Scientist: The target is a bacterial tetratricopeptide protein, TPR_3, possibly just one domain of it: MADTKTQTTTGATGATTDDKFKIPPAVMQKYPDLVALIKETESMTDAERTYWFQILPIMTDEQVNKLRGILAKEKEQLSKLDKEYEAELKRINDKHLLEWKEFETKKAREERKNAEAKAEVEDKKAEEDVLAQLNNV

The starting nanobody, numbered sequentially along its chain, is: QVQLQESGGGLVQSGGSLRLSCAASRNISDIFAIGWYRQAPGNQRELVASIIEYSNIYYVDSVKGRFTISRDIAENTVYLQMNSLNPEDTAVYYCKGIELGDDLLLGYWGKGTQVTVSS

Colleague: Structures and outcomes here are computed, not measured, with each effect on binding judged from how a prediction model rates the interface.

Scientist: What does S50G+L105F do to the nanobody?

Colleague: It is far less likely to bind, by the model. In the starting binder, Ser50 in CDR2 hydrogen-bonds to the target's Tyr51 and rests against it, while Leu105 in CDR3 lies on the target's Trp52. The variant has no reliable placement. Glycine gives up the hydroxyl and phenylalanine adds bulk, and either could be responsible.

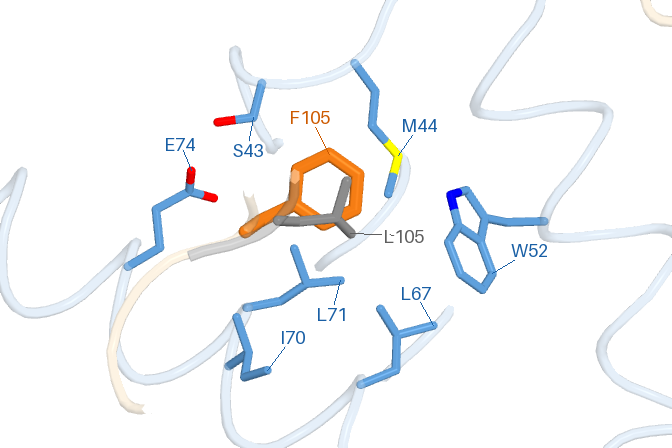
L105F is shown near the target's Trp52, Leu67, Ile70 and Leu71, with the old side chain gray, the new one orange and target residues blue. Here and below, any dashes link polar atoms that lie close in one sampled model; the description keeps to bonds found in a majority of the models.

Scientist: And Y54D+Y58F, both in CDR2?

Colleague: Predicted affinity is higher, so this becomes the working design. Binder position 54 has no lasting target contact with either side chain. Phe58 lies against the target's Gln54 and Ile55 as tyrosine did, so the hydroxyl appears dispensable. Elsewhere, the binder's Phe32 gains the target's Met59, and framework Tyr37 loses the target's Tyr51. These contacts don't reveal which swap helps.

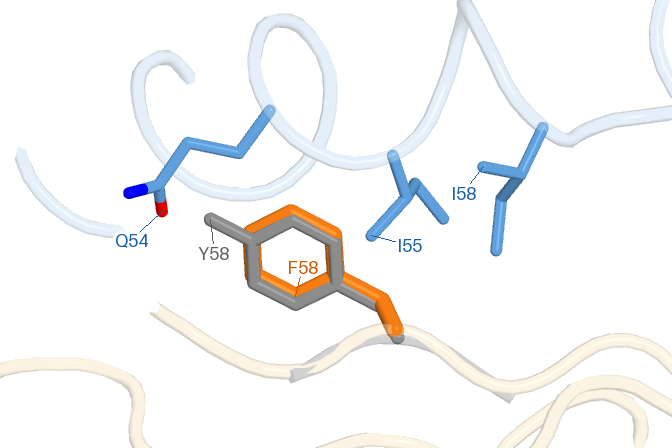
Y58F is shown with the target's Gln54, Ile55 and Ile58.

Scientist: How does S50N+D103R fare?

Colleague: It scores below the working design and is dropped. Asn50 preserves the hydrogen bond and packing with the target's Tyr51. In CDR3, Arg103 still touches the target's Lys73 and adds a backbone hydrogen bond to its Glu74, but aspartate's salt bridge to Lys73 is gone. The cost could come from that charge reversal or from a larger residue at 50.

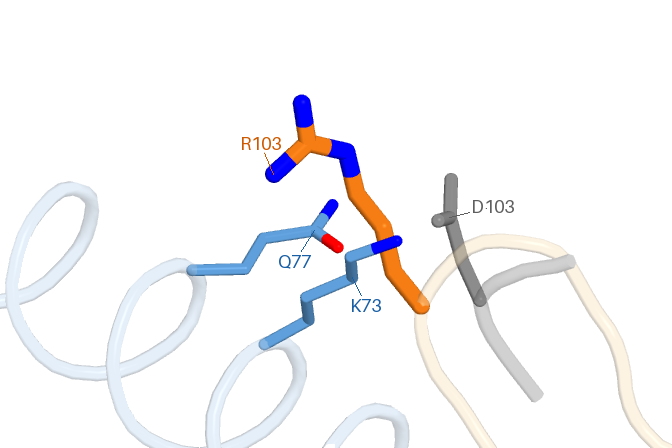
D103R is shown with the target's Lys73 and Gln77.

Scientist: What about L100F, in CDR3?

Colleague: Predicted affinity is essentially unchanged, and leucine stays. Leu100 sits against the target's Lys66 and Ile70, and phenylalanine also reaches the target's Leu67. This helical surface seems to accommodate a ring without rewarding it.

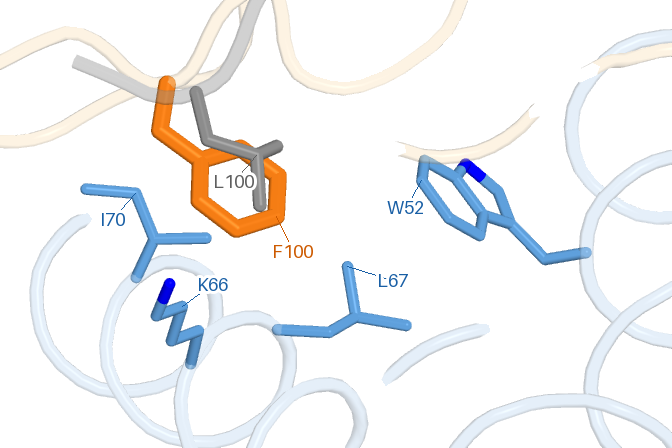
L100F is shown with the target's Trp52, Lys66, Leu67 and Ile70.

Scientist: What happens with N56I, in CDR2?

Colleague: The swap is predicted to destabilize the complex, so it isn't kept. The binder's Asn56 hydrogen-bonds to the target's Gln63 and to the backbone of its Ile58. Isoleucine can only lean against Ile58. The binder's Phe58 and Lys96 gain some packing, but its Phe32 loses the target's Met59 and its Glu53 loses a salt bridge to the target's Lys66. I infer that the amide's hydrogen bonds help position this loop.

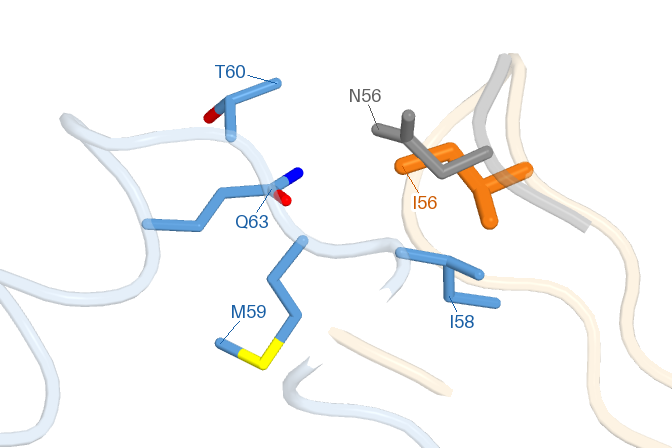
N56I is shown with the target's Ile58, Met59, Thr60 and Gln63.

Scientist: And S50R+F58Y?

Colleague: That scores far below the working design, and the model finds no convincing way to dock it. Before the swaps, the binder's Ser50 bonds to the target's Tyr51, and its Phe58 covers the target's Gln54 and Ile55. Tyrosine made those same contacts in the starting design, so arginine is the likelier problem, perhaps being too long for serine's space.

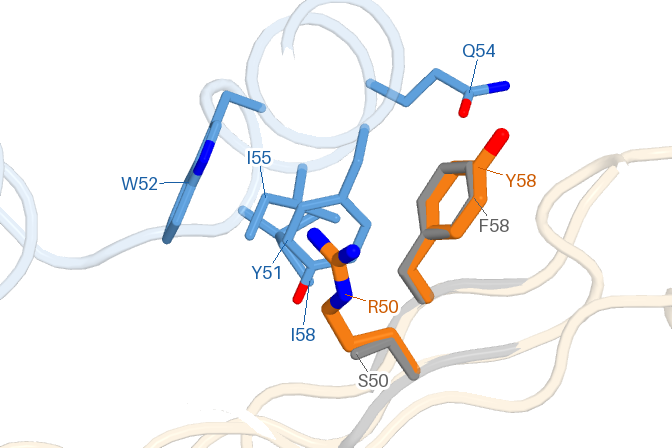
F58Y and S50R are laid onto the earlier design's pose, beside the target's Tyr51, Trp52, Gln54, Ile55 and Ile58.

Scientist: What does G107Y do, in CDR3?

Colleague: By the model, it makes the nanobody more likely to bind, and it joins the working design. Glycine had no consistent contact, whereas tyrosine lies against the target's Glu48 and hydrogen-bonds to its Trp52. The binder's Lys96 loses its salt bridge to Glu48, but covering unused surface with a ring apparently outweighs that.

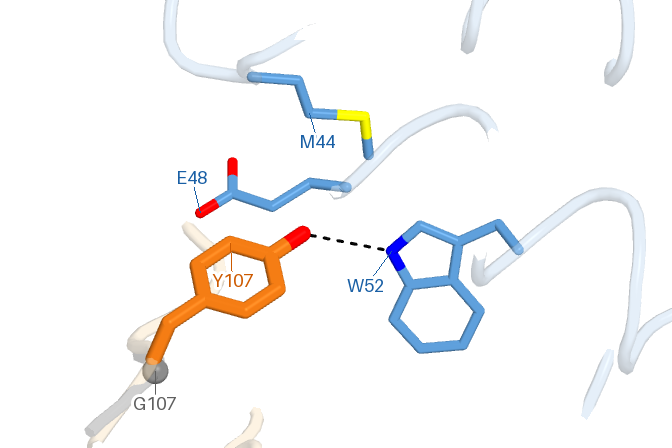
G107Y is shown with the target's Met44, Glu48 and Trp52.

Scientist: How about F32R+D103G?

Colleague: Predicted affinity is much lower, so neither swap is kept. Phe32, in CDR1, nestles among the target's Trp52, Met59 and Gln63. Arginine gives that up and puts a positive charge near the target's Lys66. Gly103 only grazes the target's Ile70, Lys73 and Glu74, where aspartate rested against Lys73 and Gln77. The binder shifts, its Glu53 losing the bond to Gln63 and its Phe58 leaving the target's Gln54. Lost packing and charge repulsion may both contribute.

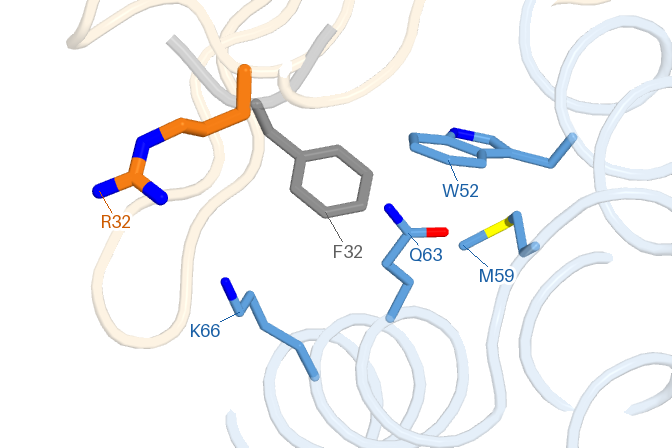
F32R is shown with the target's Trp52, Met59, Gln63 and Lys66.

Scientist: What comes of E53K+G101N?

Colleague: It scores level with the working design, which stands. Glu53 in CDR2 has a hydrogen bond to the target's Gln63 and a salt bridge to its Lys66, while lysine merely brushes Gln63. In CDR3, Gly101 skims the target's Ile70, and asparagine skims Lys66 too. Other contacts are traded, with the binder's Asn56 losing its bond to Gln63 but settling against the target's Ile58. Glu53's bonds therefore look dispensable, unless Asn101 compensates.

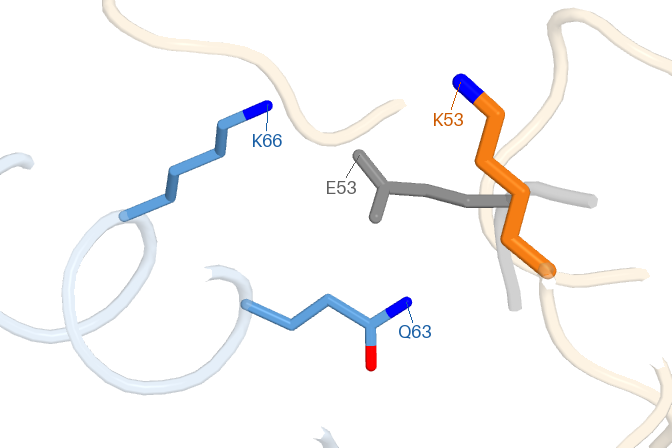
E53K is shown with the target's Gln63 and Lys66.

Scientist: And F32Y+E53S?

Colleague: The pair is predicted to destabilize the complex greatly and is set aside. The binder's Tyr32 retains the target's Trp52 and Gln63 but loses its Met59. Ser53 keeps none of glutamate's contacts, though the binder's Asn56 again settles against the target's Ile58. Since losing Glu53 was tolerated in the previous design, I suspect the hydroxyl at 32 suits this largely nonpolar spot poorly, but it isn't tested alone.

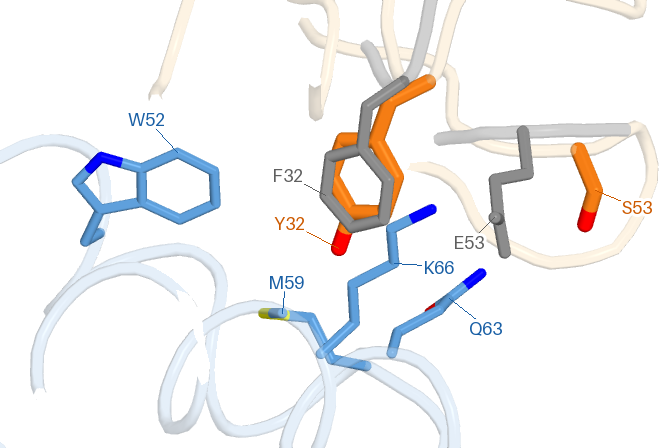
F32Y and E53S are shown with the target's Trp52, Met59, Gln63 and Lys66.

Scientist: What about F32I+I98Q?

Colleague: The model finds this far less likely to bind, and the working design stays. The binder's Phe32 and its CDR3 residue Ile98 both press on the target's Trp52, with Ile98 also meeting the target's Tyr51. The variant has no trustworthy pose. Removing a ring and making another hydrophobic contact polar plausibly undermines the hold on these aromatics.

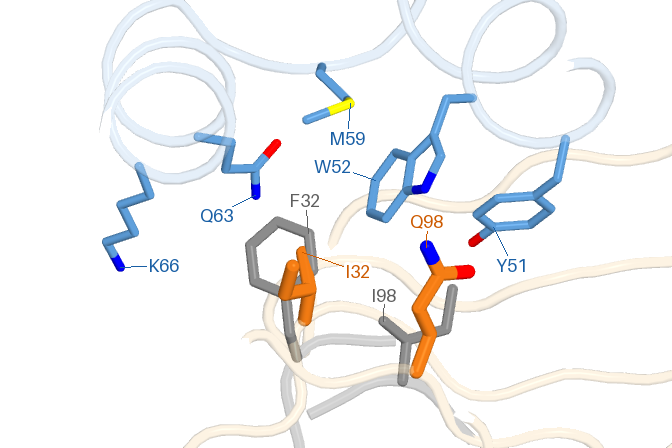
F32I and I98Q are laid onto the earlier design's pose, beside the target's Tyr51, Trp52, Met59, Gln63 and Lys66.

Scientist: How does S50K+L104R compare?

Colleague: It scores far below the working design and is discarded. The binder's Lys50 makes no stable contact, losing serine's hold on the target's Tyr51. In CDR3, Arg104 rests on the target's Glu74, where leucine only brushed Glu74 and Ile70. The binder's Tyr107 also loses its bond to the target's Trp52. Every design replacing Ser50 has scored lower, which points to that position, though each carried another swap.

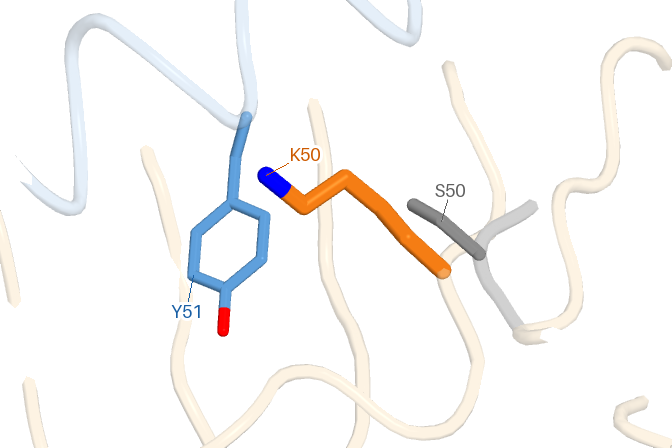
S50K is shown with the target's Tyr51.

Scientist: What does D103E change?

Colleague: It makes no real difference to predicted affinity, so aspartate remains. Either acid at this CDR3 position lies against the target's Lys73 and Gln77, and the extra length finds no new partner.

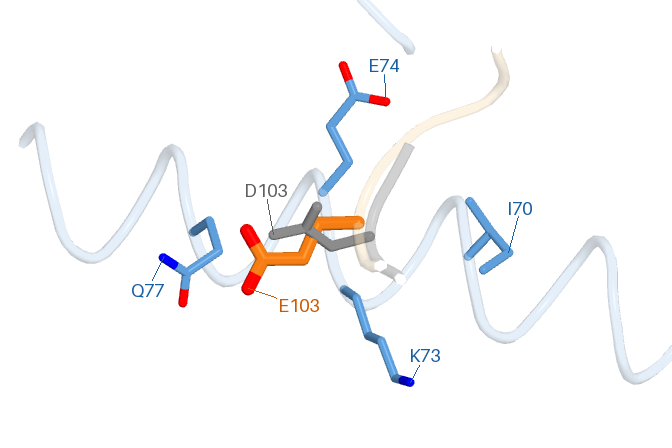
D103E is shown with the target's Ile70, Lys73, Glu74 and Gln77.

Scientist: And I57T+D103T?

Colleague: Together they are predicted to stabilize the complex, and both enter the working design. In CDR2, position 57 only grazes the target's Ile58 before and after. The binder's Thr103 keeps the target's Lys73, leaves its Gln77, and gains a backbone-to-backbone hydrogen bond with its Glu74. That bond may help, but Arg103 also made it in a design that scored lower, so it is no guarantee, and neither swap is isolated.

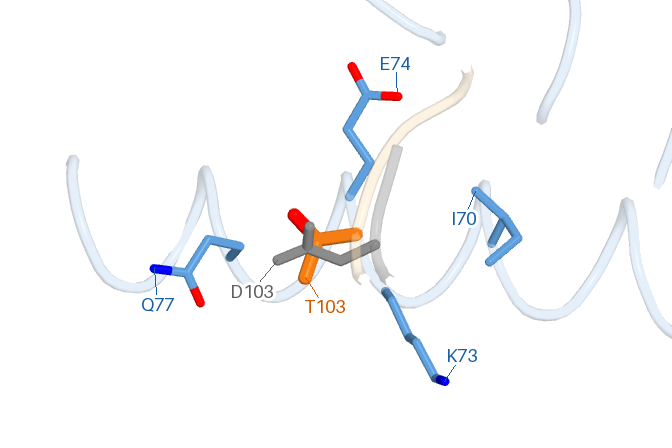
D103T is shown with the target's Ile70, Lys73, Glu74 and Gln77.

Scientist: What happens with I98L+L104R?

Colleague: Predicted affinity is lower, and neither is carried forward. The binder's Ile98 touches both the target's Tyr51 and Trp52, but leucine reaches only Trp52. Arg104 stays at the fringe, skimming the target's Ile70 and Glu74 as leucine did. Losing Tyr51 is the more visible cause, although the added charge could matter.

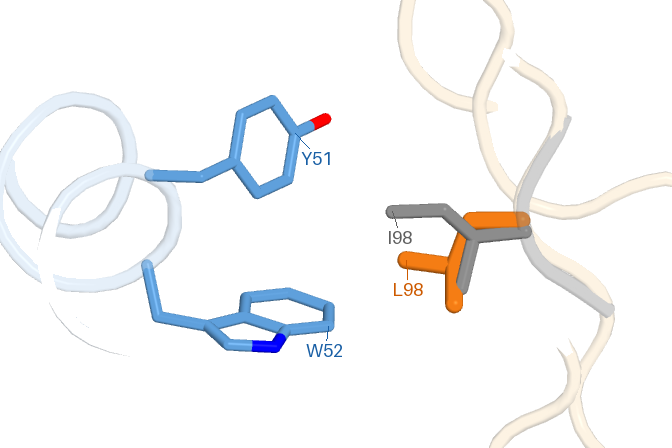
I98L is shown with the target's Tyr51 and Trp52.

Scientist: How about T57I+I98Y?

Colleague: It is about as likely to bind, by the model, so the working design is unchanged. The binder's Tyr98 meets the target's Tyr51 and Trp52 just as isoleucine does, which fits the idea that covering both rings matters. Position 57 remains marginal beside the target's Ile58. The binder's Lys96 regains its salt bridge to the target's Glu48, while its Thr103 slips off the target's Lys73.

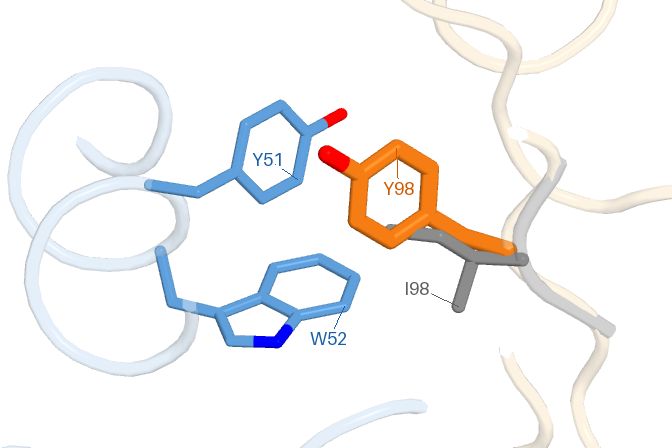
I98Y is shown with the target's Tyr51 and Trp52.

Scientist: What does N56D+Y107W do?

Colleague: The model makes it much less likely to bind, so it is dropped. The binder's Asp56 keeps the hydrogen bond to the target's Gln63 but loses the one to the target's Ile58 backbone, probably because aspartate lacks asparagine's donor group. Trp107 spreads over the target's Glu48, Tyr51 and Trp52 without tyrosine's hydrogen bond, and the binder's Ile52 picks up Ile58. The lost backbone bond echoes N56I, but tryptophan's bulk may also hurt.

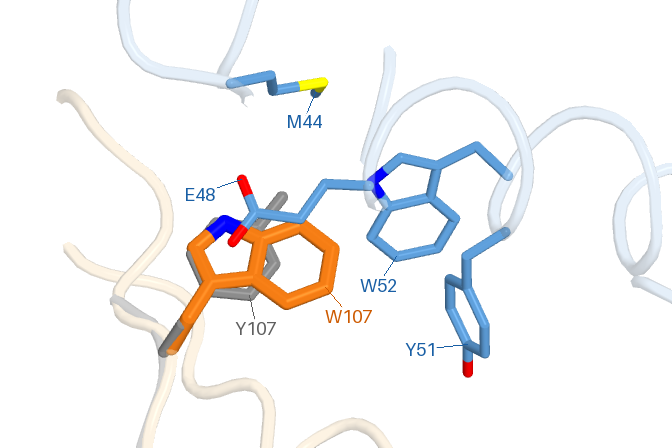
Y107W is shown with the target's Met44, Glu48, Tyr51 and Trp52.

Scientist: And L104M+Y107F?

Colleague: The pair scores on a par with the working design and isn't adopted. The binder's Met104 makes fuller contact with the target's Glu74 than leucine does. Phe107 stays against the target's Glu48 but has no hydroxyl to bond with its Trp52. Again the binder's Lys96 bridges to Glu48 and its Thr103 leaves the target's Lys73. The ring at 107 may matter more than its hydroxyl, unless those gains mask a loss.

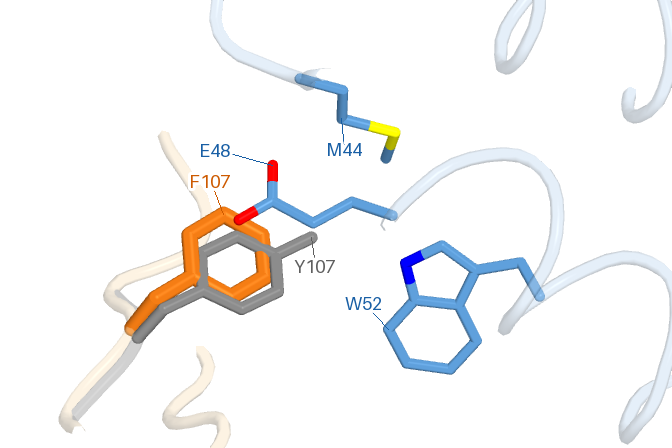
Y107F is shown with the target's Met44, Glu48 and Trp52.

Scientist: Which design comes out best overall?

Colleague: The one carrying Y54D+I57T+Y58F+D103T+G107Y. Its predicted affinity is far higher than the starting design's, though the modelled interface is only moderately confident. Its sequence is: QVQLQESGGGLVQSGGSLRLSCAASRNISDIFAIGWYRQAPGNQRELVASIIEDSNTFYVDSVKGRFTISRDIAENTVYLQMNSLNPEDTAVYYCKGIELGDTLLLYYWGKGTQVTVSS

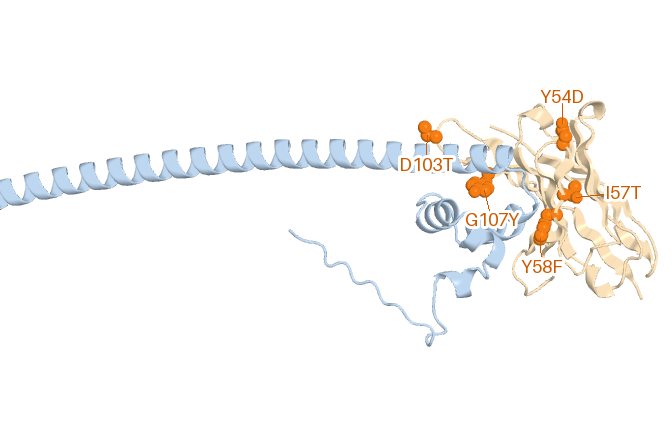
The whole final complex is shown with the target pale blue, the binder pale orange and side chains that differ from the start as orange spheres.

Scientist: So what does this target want from a binder?

Colleague: The predictions favor close coverage of the target's Tyr51 and Trp52. On the binder, that means a small hydrogen-bonding serine at 50, phenylalanine at 32, isoleucine or tyrosine at 98, and tyrosine or perhaps phenylalanine at 107, reaching the target's Glu48. They also favor asparagine at 56, bonding to the target's Ile58 backbone.

Around that core, the best design has Phe58 on the target's Gln54 and Ile55, Leu100 and Leu105 along the helix bearing the target's Leu67 and Ile70, and Thr103 beside the target's Lys73 and Glu74. The salt bridges from binder positions 53, 96 and 103 appear negotiable, and added contacts alone don't ensure higher predicted affinity.

The model argues against replacing Ser50, Phe32 or Asn56, especially with charged residues, and against a residue at 98 that fails to cover both target rings. Only the preferences for Asn56 and for Tyr107 over glycine rest on single swaps, so the others are less certain.